Designing a minibinder against a Segatella RHS repeat protein

An arginine on a loop, with a long aliphatic stem and a charged tip, is the most distinctive residue of this site on an RHS repeat protein from Segatella. The helices beside it offer leucine and isoleucine side chains interspersed with serines.

Target sequence: MIFCKRHIEYKGKDGVPVTLLWSYNYQCPVMKIVGATYNEMKSLSSYVALLGGRNYLPKSILQSIYDIVRNRACQTTAYVYGDRLNLSSVIEPNGYETRYSYDSEGRLESVEDYLGVLHEYSYNFKRK

Starting binder, 64 residues: NKKEKEEQEMKNKYKVAKNIIKEVKDKKGLEKAKKDMRKALKAGDYKAFQKAYAVFVEEWKKQD

Structure prediction before any mutation:
């Protein structure tokens, strides 16, 4: 799924600012920052510069930036993508990670978080 | 205060630079810029650090 090619700020419910940060040549959102003021976002610009011009973004690098950003007065979510730009995990504002696994056909097969497997999907029952 | 904020920012950016270098196969200009960042950090020279960091960011962009 392709969104706007630039970082986007918009207002969510109750007027709280939401900023989306992009990577993969501005094709995929990799970070959502909720509640950051203009000055906080300005202070983060030097870290944001590490994201936006990349063809790919290793998870460990996204994690490093996420760790810095989440310590500010804002809520931060990170989105990790696999080799085919399918969403492979989400790192929630509290630091916990939800992982998404796909079968060879590209269909969602399982969802797992820090407590274990939340959902498993079988396509033999639902599909031929 | 300003000095404490600058020092923390230098430390944070240097840590990210170390993590980036672990992920790349061709470290050339990244390693030189990281060394310059470390030198500036040890000297408490925020202006030199900012310059070295800008070079690091440009080298990072070139990896693609």
């Amino acid at each position: 799924m392709i969104f706007c090619k630039r970082h986007i700020e918009y207002k969510g419910k109750d007027g709280v600012p939401v900023t989306l940060l992009w990577s993969y040549n501005y094709q995929c959102p990799v970070m959502k920052i909720v509640g950051a003021t203009y000055n906080e976002m300005k202070s983060l610009s030097s870290y944001v510069a590490l994201l936006g011009g990349r063809n790919y973004l290793p998870k460990s690098i996204l994690q490093s930036i996420y760790d810095i950003v989440r310590n500010r007065a804002c809520q931060t979510t990170a989105y990790v993508y696999g080799d085919r730009l399918n969403l492979s995990s989400v790192i929630e504002p509290n630091g916990y990670e939800t992982r998404y696994s796909y079968d060879s056909e590209g269909r969602l097969e399982s969802v797992e978080d820090y407590l274990g497997v939340l959902h498993e999907y079988s396509y033999n029952f639902k599909r031929k | 205060n300003k000095k404490e904020k600058e020092e923390q920012e230098m430390k944070n950016k240097y840590k990210v630079a170390k993590n980036i270098i672990k992920e790349v196969k061709d470290k050339k200009g990244l390693e030189k810029a990281k060394k310059d960042m470390r030198k500036a950090l040890k000297a408490g020279d925020y202006k030199a650090f900012q310059k070295a960091y800008a070079v690091f960011v440009e080298e990072w962009k070139k990896q693609d």

That arginine is the target's R54, and the nearby hydrophobic residues include its L50, I61, I65 and I68. The binder faces them with its first and third helices and its C-terminal tail. Every structure here is modeled, and every verdict on binding is a prediction drawn from the modeled interface, not a measurement. Each variant is made from the running best, initially the starting binder, and compared with it.

1. What happens when N12F puts an aromatic ring on the binder's first helix? The mutation is computed to be strongly unfavorable. N12 rests against the target's I68, whereas the phenylalanine variant cannot be placed on the target with confidence. A hydrophobic neighbor does not guarantee room for a ring, and crowding is one possible explanation.

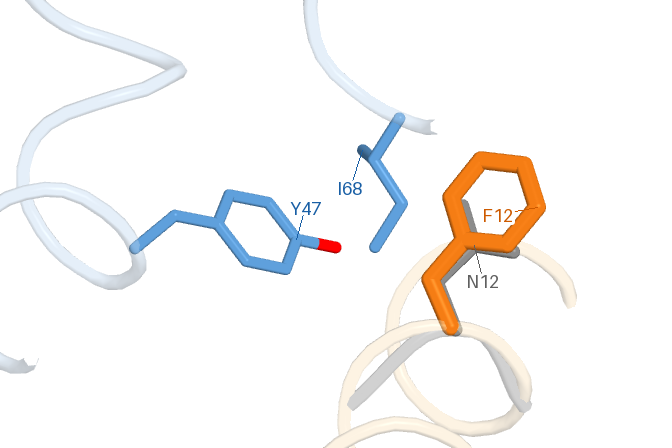
N12F is overlaid on the earlier pose, with the old side chain in gray, the new one in orange and target residues Y47 and I68 in blue. In every panel, a dashed line is a polar contact in that particular model; a bond that most other predictions lack is treated as absent in the text.

2. How does V16S, one turn along the same helix, fare? It too is computed to be highly unfavorable. V16 lightly brushes the target's L50, S64, I65 and I68, and with serine no reliable binding arrangement emerges. Valine probably helps cover this largely nonpolar patch, where a hydroxyl would give up water for little return.

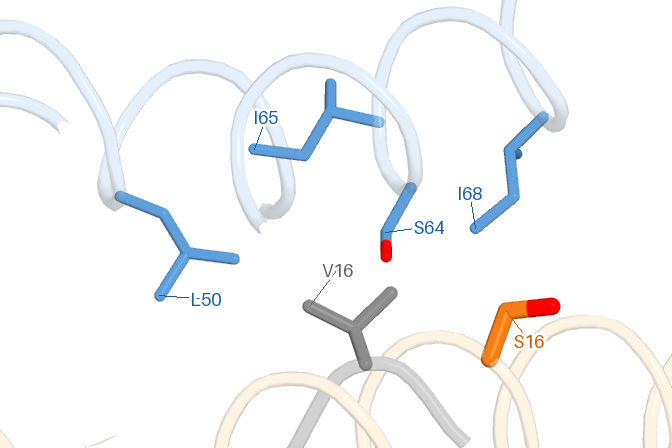
V16S is overlaid on the earlier pose among target residues L50, S64, I65 and I68.

3. What about N19Y, which trades a small amide on the first helix for a phenol? This variant is computed to be unfavorable by a wide margin. N19 forms a hydrogen bond with the target's S64, while the variant's placement is uncertain. Tyrosine can also form hydrogen bonds, so its bulk is the likelier difficulty.

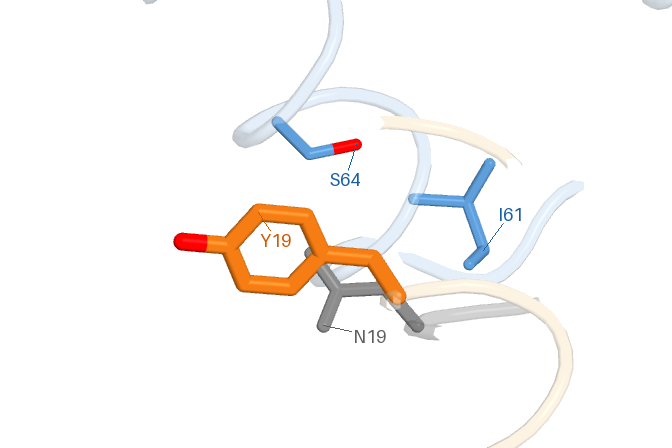
N19Y is shown with target residues I61 and S64.

4. What does E9V do by removing a charge early in the first helix? The change is computed to be unfavorable. E9 makes a hydrogen bond to the target's Y47 and a salt bridge to its R72, whereas valine keeps no lasting contact. A short hydrocarbon can replace neither interaction, which plausibly accounts for the cost.

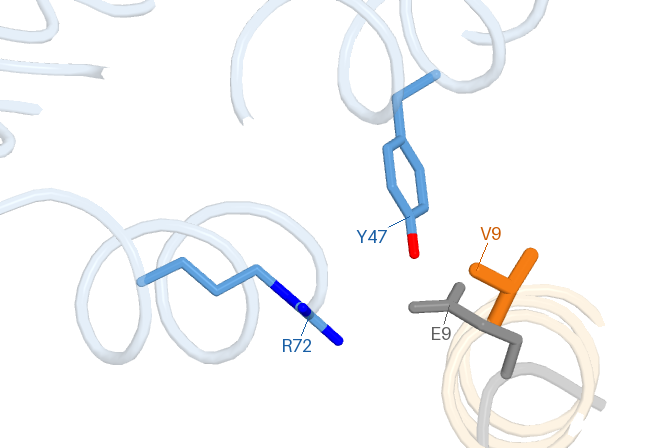
E9V is shown with target residues Y47 and R72.

5. Suppose I20Y on the first helix and V57I on the third arrive together: what follows? The pair is computed to be strongly unfavorable. Beforehand, I20 nestles against the target's L50 and I61, and V57 against its A49. Afterward, the binder has no dependable placement. Both side chains grow and may overfill the interface, but neither can be blamed alone.

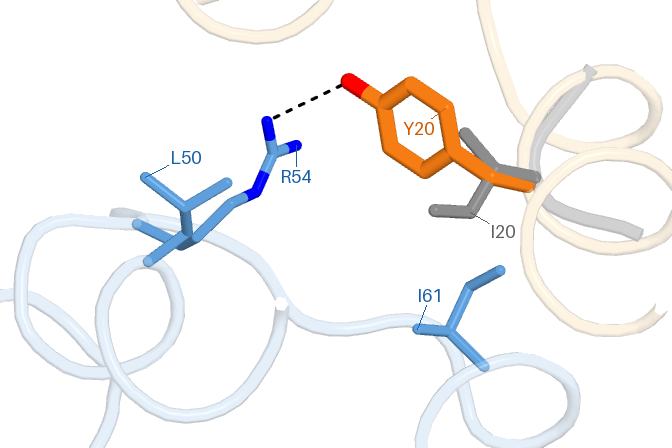
I20Y is shown with target residues L50, R54 and I61.

6. What comes of D64N, which neutralizes the side chain at the binder's C terminus? It is computed to be favorable, and the variant becomes the running best. D64 lies against the target's R54 and N55, with a salt bridge to the former and a hydrogen bond to the latter's backbone. Asparagine gives up the salt bridge, stays against R54 and bonds to the target backbone at both G53 and N55. Its amide can donate hydrogen bonds, which may suit this loop better than a negative charge does.

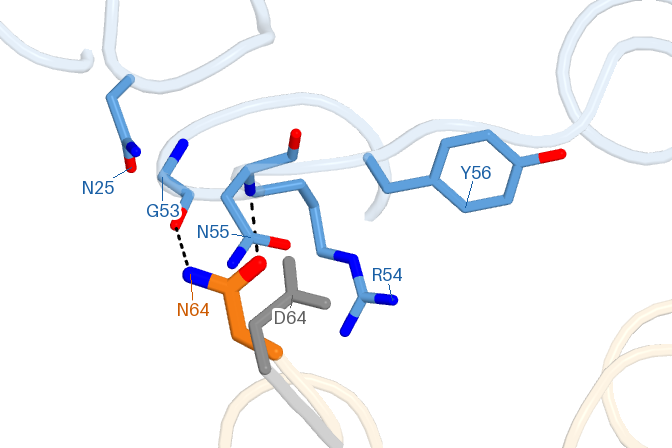
D64N is shown with target residues N25, G53, R54, N55 and Y56.

7. How does the design respond when Y53F removes a hydroxyl from the third helix? The mutation is computed to be unfavorable. The binder's Y53 touches the target's S46 and forms a hydrogen bond with its backbone. Phenylalanine lies against the target's S46 and L50 but cannot make that bond, and the binder's N12 also loses contact with the target's Y47. Ring contact alone seems an incomplete substitute.

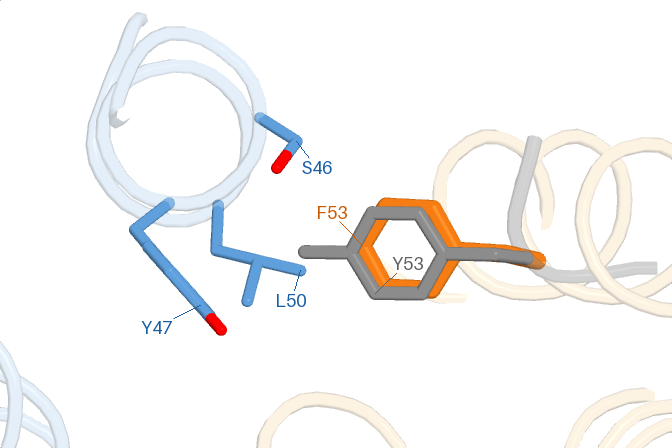
Y53F is shown with target residues S46, Y47 and L50.

8. What of Y14L on the first helix combined with K61N on the third? Together they are computed to be favorable, and both join D64N in the running best. Binder position 14 has no persistent target contact before or after. K61 only grazes the target's A49 and R54, while N61 forms a hydrogen bond with the backbone of A49. The binder's V16 and V57 also settle against the target's I65 and A49, respectively, as its E9 and N12 cease to rest on the target's Y47. The new bond is an appealing explanation, although neither mutation is tested alone.

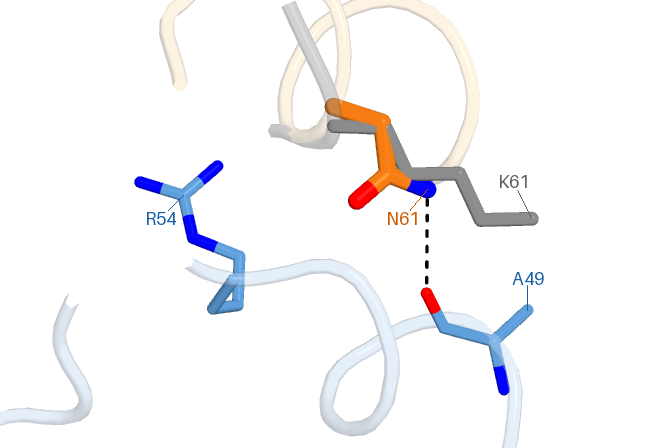
K61N is shown with target residues A49 and R54.

9. Does Y53F behave differently in this new background? Here it is computed to be strongly unfavorable. The binder's tyrosine lies against the target's S46 and L50 and bonds to the S46 backbone, and without its hydroxyl the complex cannot be modeled with confidence. A loss in both backgrounds suggests that this bond helps position the third helix.

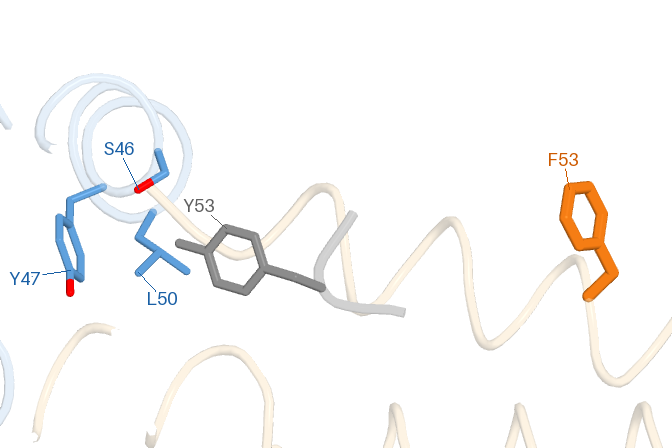
Y53F is overlaid on the earlier pose beside target residues S46, Y47 and L50.

10. What should we expect from E31T, on the binder's second helix? This mutation is computed to be very unfavorable. Neither side chain holds a contact with the target, yet the binder shifts. Its V24 and F56 now meet the target's Y56, and its Q50 bonds to the target's S46 backbone. Meanwhile, its K13, V16 and I20 lose their respective contacts with the target's S46, I65 and L50. The contacts do not explain why this mutation moves the binder.

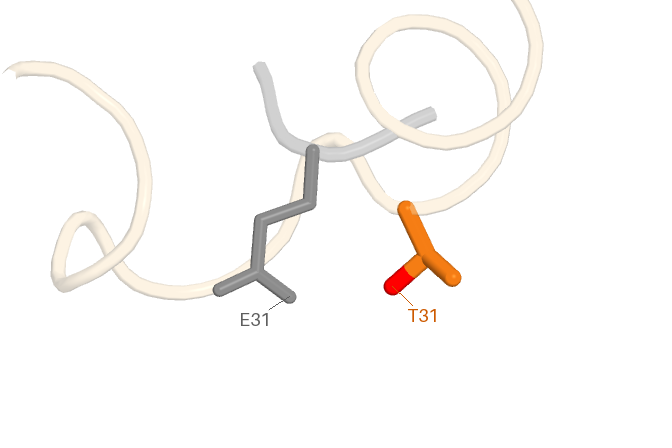
E31T is shown with the old binder overlaid on the new pose and no target residue near enough to draw.

11. And Q63V, at the end of the third helix? It is computed to be roughly neutral, so the running best stays. Glutamine and valine both just skim the target's R54. The binder's N61 loses its bond to the target's A49 backbone, and its N64 no longer leans on the target's N55, which cautions us against treating either contact as indispensable.

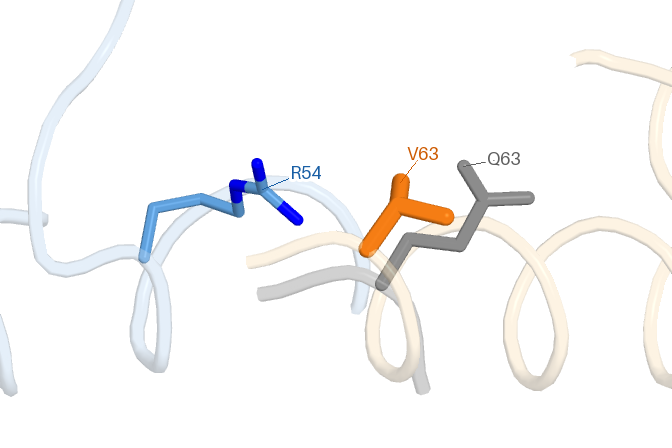
Q63V is shown with target residue R54.

12. What happens when N64K gives the binder's terminal side chain a positive charge? The result is computed to be unfavorable. Asparagine bonds to the target backbone at G53 and N55 and rests against R54 and N55, while lysine makes only glancing contact with those last two. The salt bridge from binder E9 to target R72 also disappears. The lost bonds, perhaps with repulsion from the target's R54, could explain the decline.

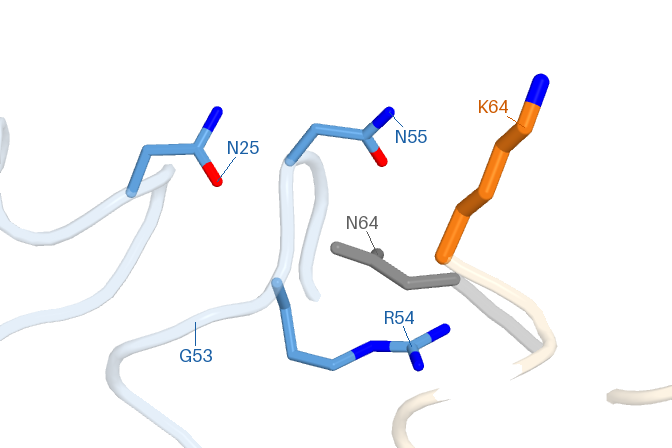
N64K is shown with target residues N25, G53, R54 and N55.

13. Where does N19A lead, leaving only a methyl group at this first-helix position? It is computed to be favorable and is carried into the running best. The hydrogen bond to the target's S64 goes, and alanine sits lightly by the target's S60, I61 and S64. Alanine favors helices more than asparagine does, which may outweigh the bond. Taken with N19Y, this suggests a position suited to a small residue.

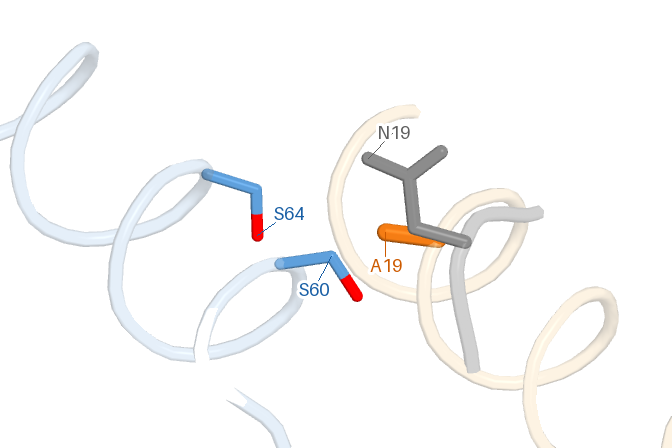
N19A is shown with target residues S60 and S64.

14. How do W60Y and Q63D fare together on the third helix? The combination is computed to be highly unfavorable. The binder's W60 lies against the target's L50, R54 and I61 and bonds to the L50 backbone. Tyrosine retains contact with L50 and R54, and the bond from its own backbone to R54 survives, but the I61 contact and the L50 bond are gone. D63 loses glutamine's faint contact with R54, while binder V16 gains one with target Y47. Losing the indole is the likely cause, though the pairing leaves that unproven.

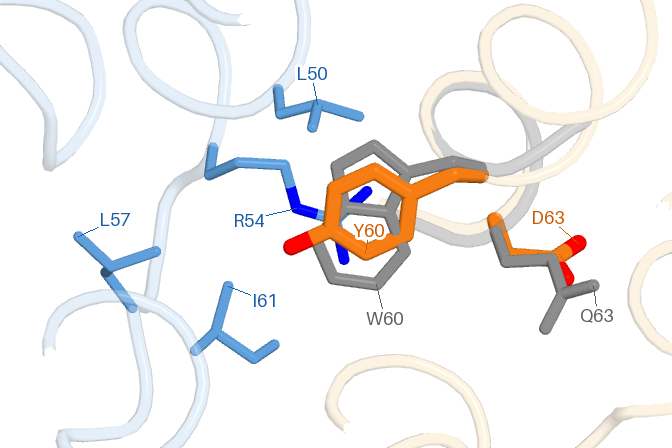
W60Y and Q63D are shown with target residues L50, R54, L57 and I61.

15. What if V16F on the first helix accompanies N64L at the tail? This variant is computed to be strongly unfavorable. In the running best, V16 sits against the target's I65 and N64 bonds to the target backbone at G53 and N55. The variant has no trustworthy placement. The ring may be too large, and leucine's side chain cannot form hydrogen bonds, so either or both could be responsible.

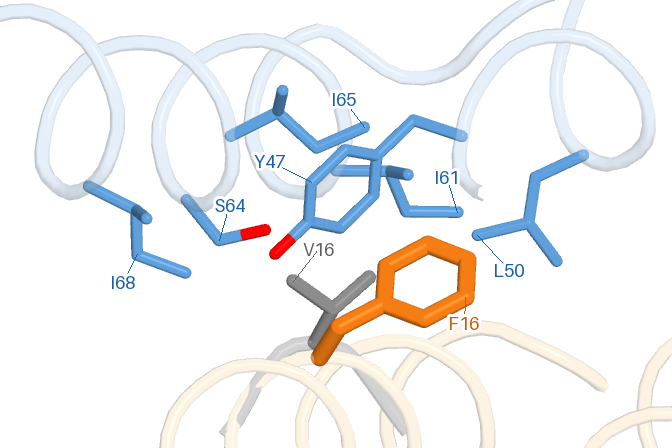
V16F is overlaid on the earlier pose among target residues Y47, L50, I61, S64, I65 and I68.

16. What does Y53R bring to the third helix? The exchange is computed to be unfavorable by a large margin. Tyrosine bonds to the target's S46 backbone and leans on its L50, whereas arginine leaves the binding arrangement unresolved. Considered alongside Y53F, the position appears to need both the ring and its hydroxyl.

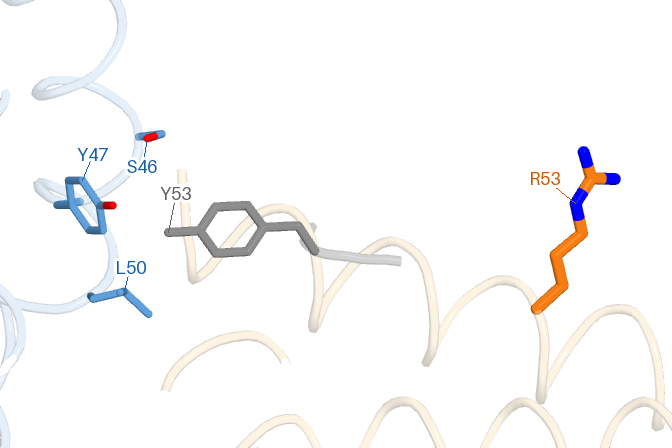
Y53R is overlaid on the earlier pose beside target residues S46, Y47 and L50.

17. How does the first helix take the neighboring mutations A19G and I20L? They are computed to be very unfavorable as a pair. A19 lightly meets the target's S60, I61 and S64, and I20 fits against its L50 and I61, but the variant cannot be positioned reliably. Glycine may loosen the helix, and leucine's different branching may spoil the fit. Their effects cannot be separated here.

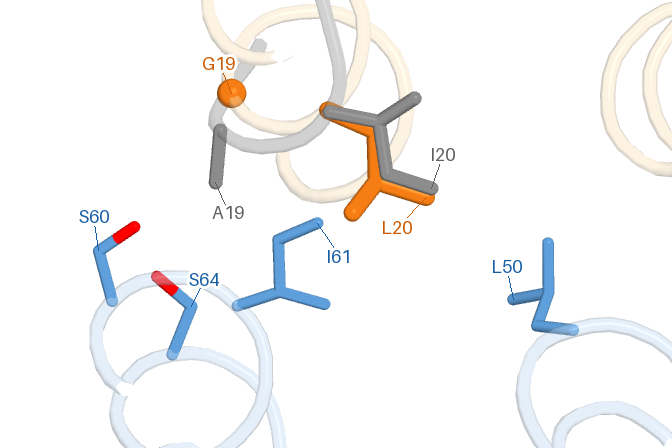
A19G and I20L are shown with target residues L50, S60, I61 and S64.

The overall best is variant 13, which carries Y14L, N19A, K61N and D64N. It is computed to be far more favorable than the starting binder, and its interface is modeled with confidence.

Final sequence: NKKEKEEQEMKNKLKVAKAIIKEVKDKKGLEKAKKDMRKALKAGDYKAFQKAYAVFVEEWNKQN

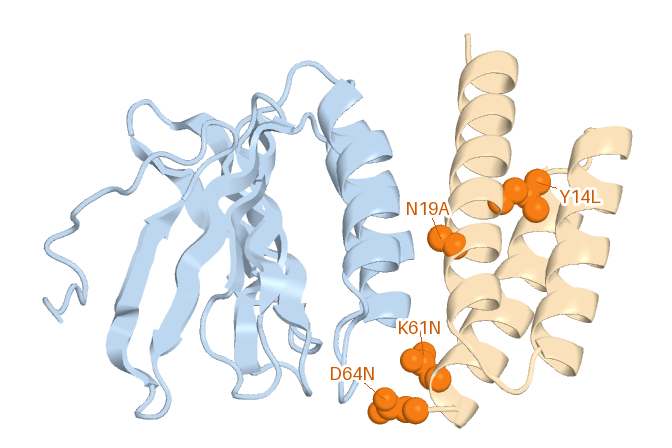
The final complex is shown with the target in pale blue, the binder in pale orange and the side chains that differ from the start as orange spheres.

So what does this target want from a binder? On the first helix, the predictions favor moderately sized aliphatic side chains over the hydrophobic patch, with V16 against the target's I65, I20 against its L50 and I61, and a small alanine at binder position 19. Polar binder residues flank them: N12 meets the target's I68, while K13 and E23, neither of them varied, bond to its S46 and S60, respectively. Glutamate is preferred to valine at binder position 9, although it is not among the final design's steady contacts.

On the third helix and tail, the predictions favor side chains that form hydrogen bonds with the target's backbone. The binder's Y53 and W60 bond to the target's S46 and L50, respectively, and join binder V57 in covering L50. The binder's N61 reaches the target's A49, though its individual value is uncertain. At binder position 64, a neutral amide bonding to the target's G53 and N55 does better than either charge tried, even beside the target's R54.

The predictions argue against aromatic bulk at binder positions 12 and 19, serine at 16, phenylalanine or arginine at 53, and threonine at 31, despite that position's distance from the interface. Less directly, since the evidence comes from paired mutations, they also favor keeping the binder's I20 and W60 and not enlarging its V16.